# Substitutions in a nanobody against ribonuclease VapC

The target was ribonuclease VapC from Bacteroidales.

Target sequence: MRNKYLLDTNICIELLHGRYHISDKIEEIGIERCVLSEITIAELYYGAYNANLQKHFREINTLERLFEIVPVFNALSLFGKNKAILRRQGLLIDNFDLLIGSTAVAHNCVLVTDNVKHLSRIPDIEIENWISR

Starting nanobody, numbered sequentially along the chain: QVQLVESGGGLVQAGGSLRLSCAASGRTSSIEFMAWFRQAPGKEREFVAAVFDDIFKIYADSVKGRFTISRDNAKNTVFLQMNSLKPEDTAVYYCAAARNKTRISEPSQYDYWGQGTQVTVSS

Folding the sequences together gives this model.
């Protein structure tokens, strides 16, 4: 069984900017082992409409054709559970981050993110940070 | 069936530049990646660069910072801008196209190949 890597929105942005050797890491691992969340696609569309530059829409189309897009629907129960847990602990995180992280857990993916502090609060999450500073 | 035709090769002094072009024709809708490989005399064909659309790009370590791959909006033509050329870059340069997205640096992943164009870098 091969582990899959769910790339968060910031990792996708840095990939598009050609930063941190992310494209080399993807080639090393295999493109077919990298996936995106529907929530990341939503966030990228918000950014594209906010900037109103045609290149951003082309970039989103490219990412959608390059990577498998995994659904959020089967992570919604887990999202609700995780949010209730974190609320009781006083450790709430942004809802989109929680949806992306819960999607990673539900799909048995390693979440790739540079926001380790906040996303590590999610129960059962596995994280890698591909950004070295 | 896809046909690839390279152009732009030639003789250049070390430190110089060349721009290679590769035009794809035929059933190009099946193409995922386009790439450049090169083969020097007595050596195996080696990966130079690959591109998906004009956005996702991979380069061999030996050419990073010196070579730039690009692809036009129609995805039927790929280019290789070669700057700061060295005698070690002397080779026949081949355009290739692949229908899948697995190991893009491996020649065996490419279904279609051009005839090649000679690049010679003199000292």
């Amino acid at each position: 069984m091969r582990n899959k890597y769910l790339l968060d929105t910031n990792i996708c942005i840095e990939l598009l900017h050609g930063r941190y050797h992310i494209s080399d890491k993807i080639e090393e691992i295999g493109i077919e082992r990298c996936v995106l969340s529907e929530i990341t696609i939503a966030e990228l569309y918000y950014g594209a409409y906010n900037a109103n530059l045609q290149k951003h829409f082309r970039e989103i189309n490219t990412l959608e054709r390059l990577f498998e897009i995994v659904p959020v629907f089967n992570a919604l129960s887990l999202f609700g559970k995780n949010k209730a847990i974190l609320r009781r602990q006083g450790l709430l995180i942004d809802n989109f981050d929680l949806l992306i992280g819960s999607t990673a857990v539900a799909h048995n993916c390693v979440l790739v993110t540079d926001n380790v502090k906040h996303l590590s609060r999610i129960p059962d999450i596995e994280i890698e940070n591909w950004i070295s500073r | 069936q896809v046909q690839l035709v390279e152009s732009g090769g030639g003789l250049v002094q070390a430190g110089g530049s060349l721009r290679l072009s590769c035009a794809a024709s035929g059933r190009t809708s099946s193409i995922e990646f386009m790439a450049w490989f090169r083969q020097a005399p007595g050596k195996e064909r080696e990966f130079v660069a690959a591109v998906f659309d004009d956005i996702f790009k991979i380069y061999a370590d030996s050419v990073k910072g010196r070579f730039t791959i690009s692809r036009d909006n129609a995805k039927n033509t790929v280019f290789l801008q070669m700057n700061s050329l060295k005698p070690e870059d002397t080779a026949v340069y081949y355009c290739a196209a692949a229908r899948n997205k697995t190991r893009i640096s491996e020649p065996s992943q490419y279904d279609y190949w051009g005839q090649g164009t000679q690049v010679t870098v003199s000292s």

All structures and binding changes described here were computed predictions, not laboratory measurements.

## Design 1

The binder received three substitutions: F to H at position 56, K to M at 101 and I to N at 104. In CDR2, F56 had rested against target L15, S23, I26 and L66. In CDR3, K101 had hydrogen-bonded to the backbone of target R65, and the I104 backbone to target E27.

Predicted binding deteriorated sharply, and the starting nanobody remained the current lead. No reliable bound structure emerged. A more polar ring may have suited the largely hydrophobic patch poorly, but the three effects could not be separated.

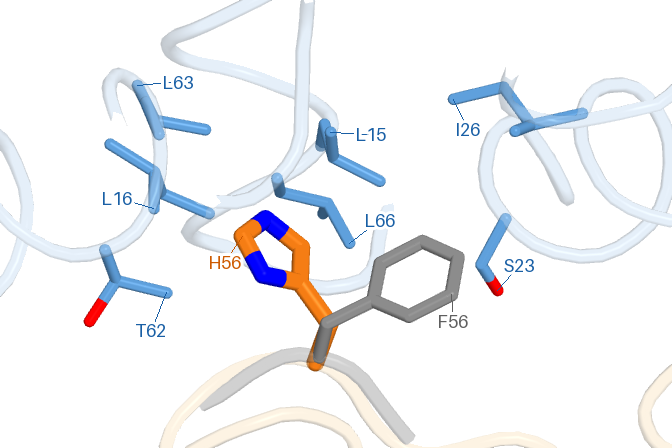
F to H at position 56, overlaid on the earlier pose, with the old side chain gray, the new one orange and target residues, including L15, I26 and L66, blue. These views use one predicted model apiece and draw its polar contacts as dashes; only those that persist from model to model count as bonds in the text.

## Design 2

The substitution I to V at position 55 shortened a CDR2 side chain that lay against target E59 and T62.

Carrying valine, the binder was predicted to attach about as firmly as the current lead, which was retained. V55 touched the same residues, suggesting that isoleucine's extra carbon contributed little.

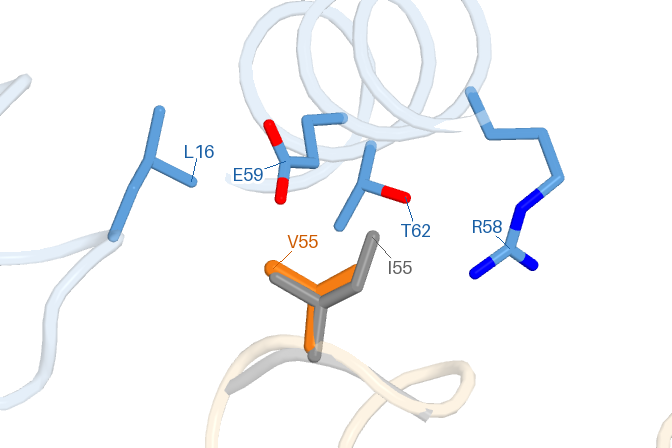
I to V at position 55, beside target E59 and T62.

## Design 3

This design combined F to E at position 52, T to K at 102 and S to H at 105. F52 in CDR2 had contacted target T62, R65 and L66. In CDR3, T102 had grazed target E27 and E32, while S105 had hydrogen-bonded to target E27 through both backbone and side chain.

Compared with the current lead, the variant showed a large loss of predicted affinity and was dropped. It could not be placed confidently on the target. Burying a carboxylate beside target L66 and removing the serine hydroxyl were both plausible causes.

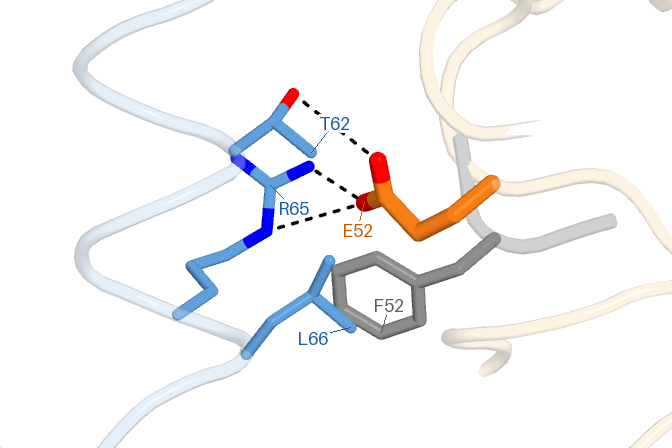
F to E at position 52, near target T62, R65 and L66.

## Design 4

Three substitutions fell in CDR2: F to V at position 52, I to K at 55 and I to Y at 58. F52 had covered target T62, R65 and L66, I55 had met target E59 and T62, and I58 had touched target S23.

With these in place, the binder was expected to bind far more loosely, so the current lead stood. Its pose was uncertain. Shrinking one hydrophobic side chain, charging another and enlarging a third may have spoiled the loop's fit.

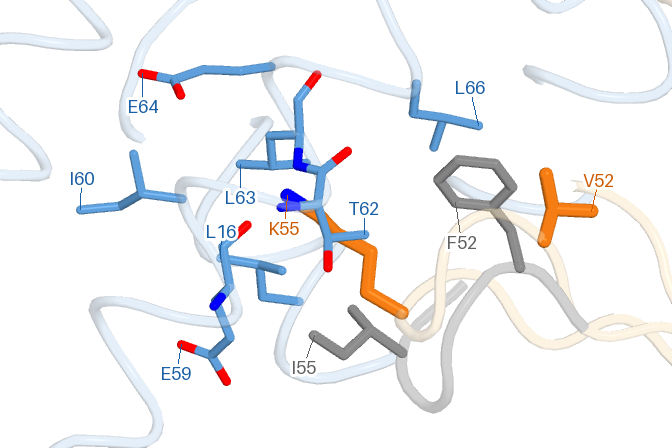
I to K at position 55 and F to V at 52, overlaid on the earlier pose near target E59, T62 and L66.

## Design 5

The substitutions were I to E at position 55, K to R at 57 and S to I at 105. I55 had adjoined target E59 and T62, K57 had brushed target S23, and S105 had bonded to target E27.

The variant's modelled grip was much looser than the current lead's, and it was discarded. No dependable complex was obtained, but the new glutamate may have repelled target E59, and isoleucine offered no hydroxyl to target E27.

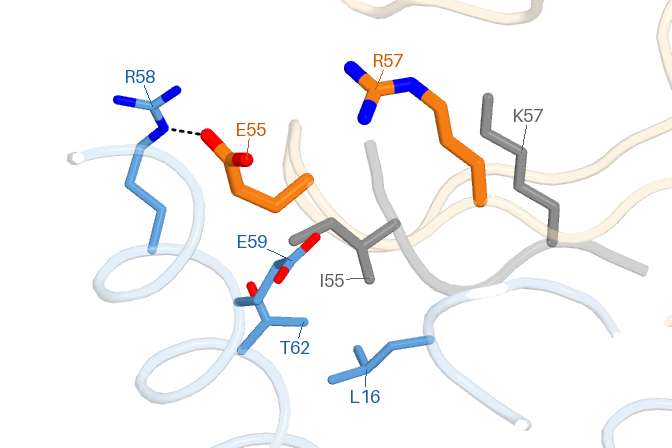
I to E at position 55 and K to R at 57, with target L16, E59 and T62.

## Design 6

Next came K to S at position 57, K to Y at 101 and S to R at 105. The original residues had, respectively, skimmed target S23, bonded to the backbone of target R65 and bonded to target E27.

Computed binding fell steeply, leaving the current lead in place. With no credible pose the cause stayed open, although two bulky replacements could have disturbed the CDR3 hydrogen bonds.

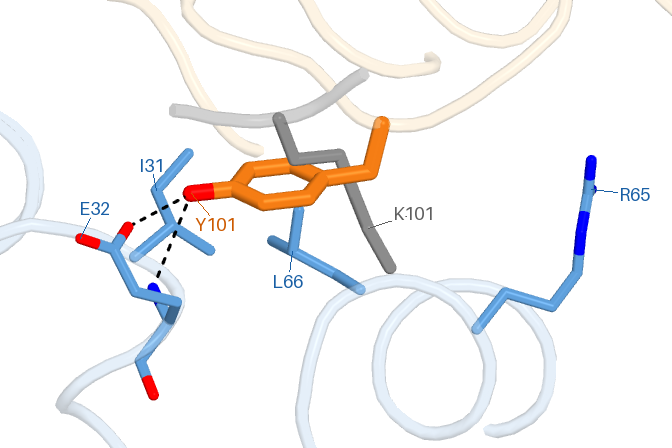
K to Y at position 101, near target I31, E32, R65 and L66.

## Design 7

A single substitution, F to N at position 56, replaced the ring lying against target L15, S23, I26 and L66.

Carrying asparagine, the binder was predicted to attach far less firmly, and F56 was kept. Although the new contacts could not be assigned, the loss belonged to this position alone. A small polar amide probably could not replace the ring's hydrophobic packing.

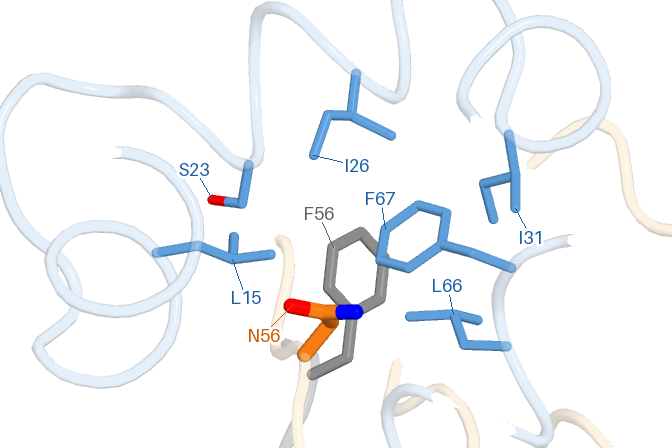
F to N at position 56, overlaid on the earlier pose among target L15, S23, I26 and L66.

## Design 8

The substitution F to L at position 52 put an aliphatic side chain where the ring had met target T62, R65 and L66.

Relative to the current lead, the binder lost predicted affinity and was not carried forward. L52 still reached target T62 and L66 but no longer R65. Binder D53 stopped packing against target T62, and I104 lost its backbone bond to target E27. A new salt bridge from binder E32 to target R65 apparently did not make up for the broad, flat ring.

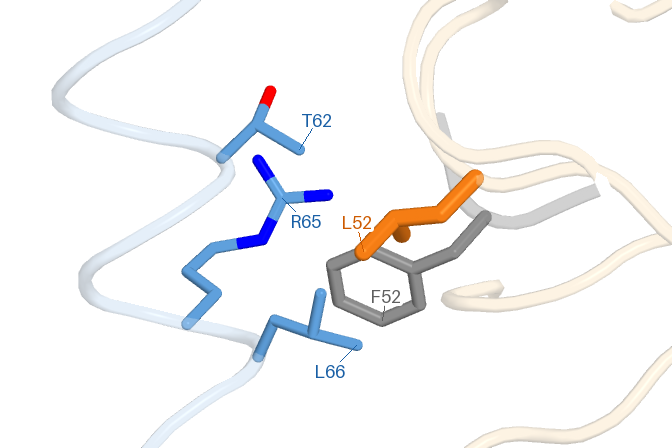
F to L at position 52, beside target T62, R65 and L66.

## Design 9

This design joined E to S at position 32, I to V at 55 and I to L at 58. Binder E32, in CDR1, had made no lasting contact. I55 had touched target E59 and T62, and I58 only target S23.

The binder was predicted to bind more tightly and became the current lead, with all three substitutions. L58 spread across target S23, D24 and E27, V55 kept the same partners, and S32 made no steady contact. The gain came despite binder D61 approaching the like-charged target D24. Since valine alone had been neutral, leucine's wider reach or the removal of a negative charge seemed likelier causes, but neither was isolated.

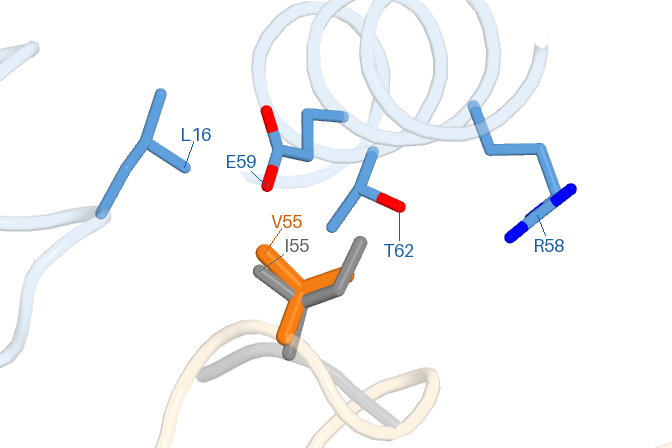
I to V at position 55, with target L16, R58, E59 and T62.

## Design 10

The substitutions were L to K at position 58, R to E at 103 and I to L at 104. L58 had spanned target S23, D24 and E27. R103 had lightly touched that same glutamate, and the I104 backbone had bonded to it.

The predicted grip was far looser than the current lead's, and the variant was set aside. No trustworthy pose was found. Lost leucine packing, or a new acid near target E27, could have been responsible.

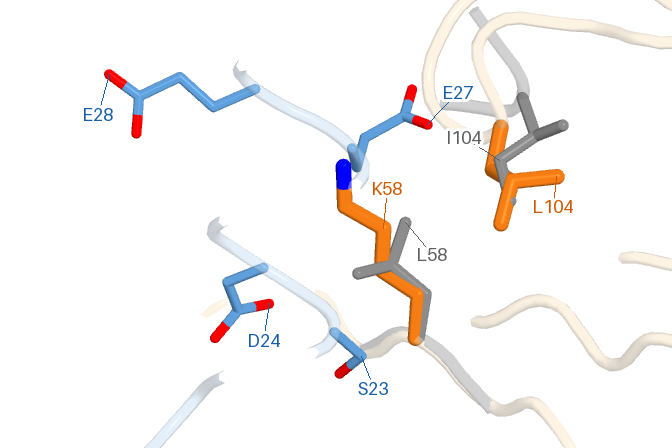
L to K at position 58 and I to L at 104, overlaid on the earlier pose near target S23, D24 and E27.

## Design 11

The substitution F to Y at position 56 added a hydroxyl to the ring contacting target L15, S23, I26 and L66.

Predicted binding improved, and this design became the current lead. Y56 kept the same neighbours, while binder S105 gained packing against target E27. Tyrosine presumably preserved the aromatic bulk that asparagine lacked. No hydrogen bond from its hydroxyl appeared, so the contacts did not fully explain the gain.

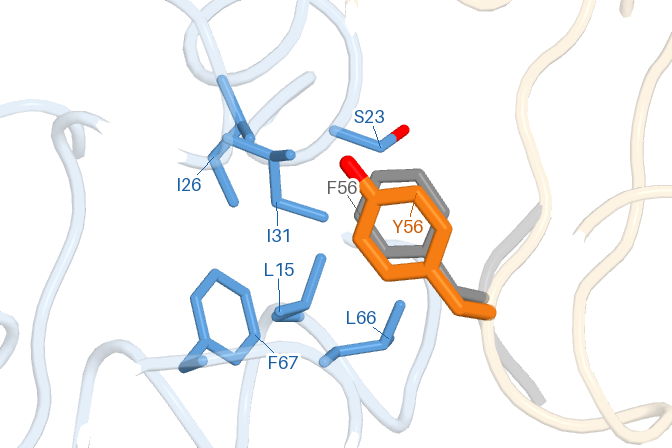
F to Y at position 56, among target L15, S23, I26 and L66.

## Design 12

This design combined S to N at position 32, I to V at 104 and E to R at 106. Only I104 had made a steady contact, through its backbone to target E27.

Carrying these, the binder was expected to attach with roughly equal firmness, and the current lead stayed. V104 kept the bond, as a backbone contact might allow, and N32 and R106 remained unengaged. Binder R103 gained packing against target E27 and bonds to the backbones of target E27 and I29, without evident benefit.

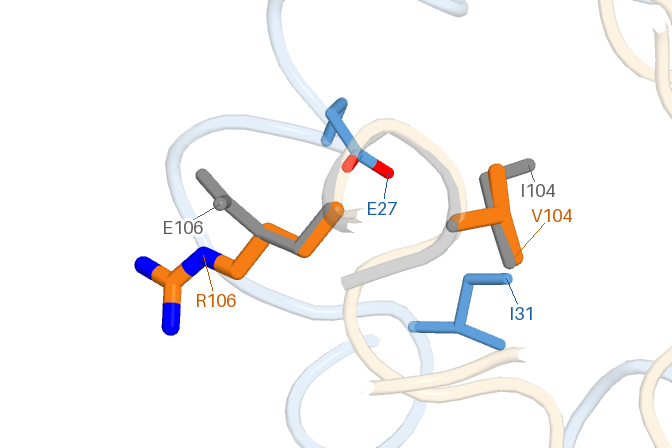
I to V at position 104 and E to R at 106, near target E27 and I31.

## Design 13

The substitutions were D to Y at position 53, K to T at 57 and K to Y at 101. D53 had formed a hydrogen bond with target T62 and a salt bridge with target R65. In the current lead, the K57 backbone bonded to target S23, and K101 engaged target L66 and the R65 backbone.

The variant showed a large loss of computed affinity and was dropped. Its placement was unresolved. Losing the salt bridge may have mattered, as may crowding by either tyrosine.

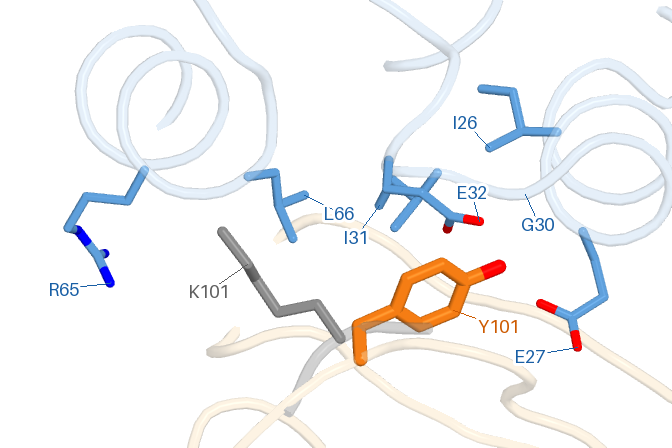
K to Y at position 101, overlaid on the earlier pose near target I31, R65 and L66.

## Design 14

The substitution F to I at position 52 replaced the ring resting on target T62, R65 and L66.

With isoleucine, the binder was predicted to bind far more loosely, and F52 was retained. I52 reached only target L66. Binder Y56, K57 and K101 lost contacts with target I26, S23 and L66, respectively, while binder S32, D54 and I104 gained contacts with target R65, R58 and I31. Like leucine, isoleucine seemed unable to cover this helical surface, and branching nearer the backbone may have fitted still less well.

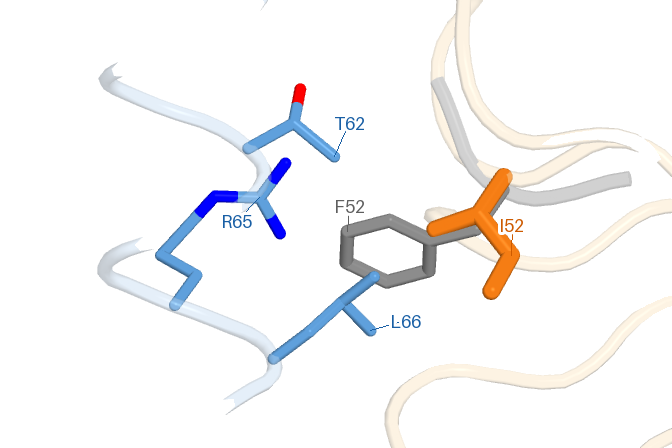
F to I at position 52, beside target T62, R65 and L66.

## Design 15

This design carried V to L at position 55, Y to H at 56 and S to R at 105. V55 had touched target E59 and T62, Y56 had covered the patch around target L15 and I26, and S105 had bonded to target E27.

The modelled grip was much looser than the current lead's, and the variant was discarded. No convincing complex emerged. H56 and R105 had each appeared in earlier losses, making both suspects, though neither was tested alone.

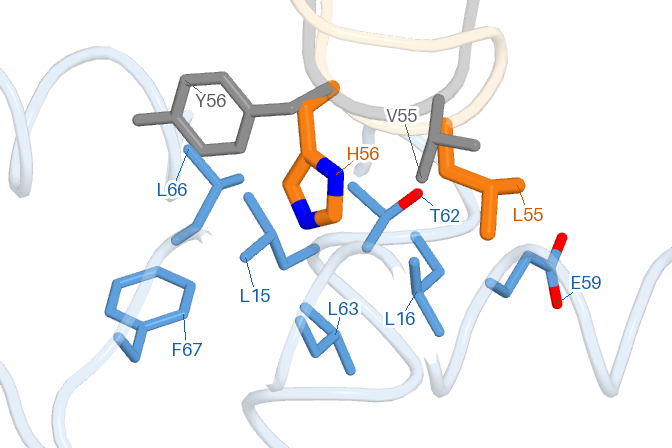
Y to H at position 56 and V to L at 55, overlaid on the earlier pose near target L15, E59, T62 and L66.

## The resulting nanobody

Design 11 was the best overall, with much stronger predicted binding than the start. It carried E to S at position 32, I to V at 55, F to Y at 56 and I to L at 58.

Final sequence: QVQLVESGGGLVQAGGSLRLSCAASGRTSSISFMAWFRQAPGKEREFVAAVFDDVYKLYADSVKGRFTISRDNAKNTVFLQMNSLKPEDTAVYYCAAARNKTRISEPSQYDYWGQGTQVTVSS

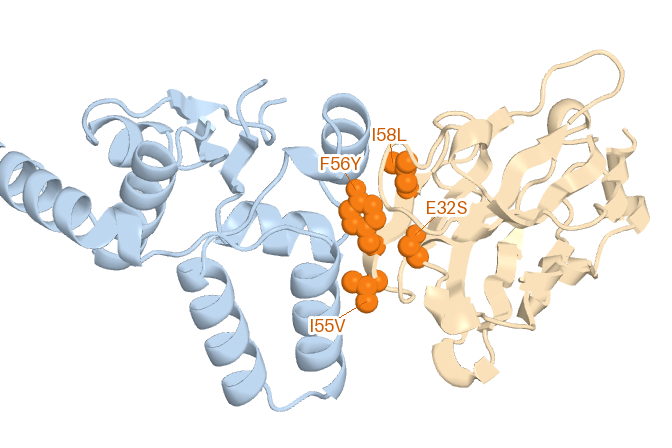
The whole final complex, with the target pale blue, the binder pale orange and the substituted side chains as orange spheres.

## What the predictions favored

The predictions favored two large aromatic residues in CDR2: phenylalanine at 52, against target T62, R65 and L66, and tyrosine ahead of phenylalanine at 56, against target L15, S23, I26 and L66. Position 55 accepted valine or isoleucine, and leucine at 58 with serine at 32 belonged to a favorable combination.

Polar contacts surrounded this core. Binder D53 and K101 held target R65, binder K64 paired with target D24, and binder S105 and the backbone at 104 bonded to target E27. Every design replacing D53, K101 or S105 fared much worse, so keeping an acid, a lysine and a small hydroxyl there appeared prudent, although other substitutions always accompanied those changes. The clearest choices to avoid were a branched aliphatic residue at 52 and a small polar one at 56.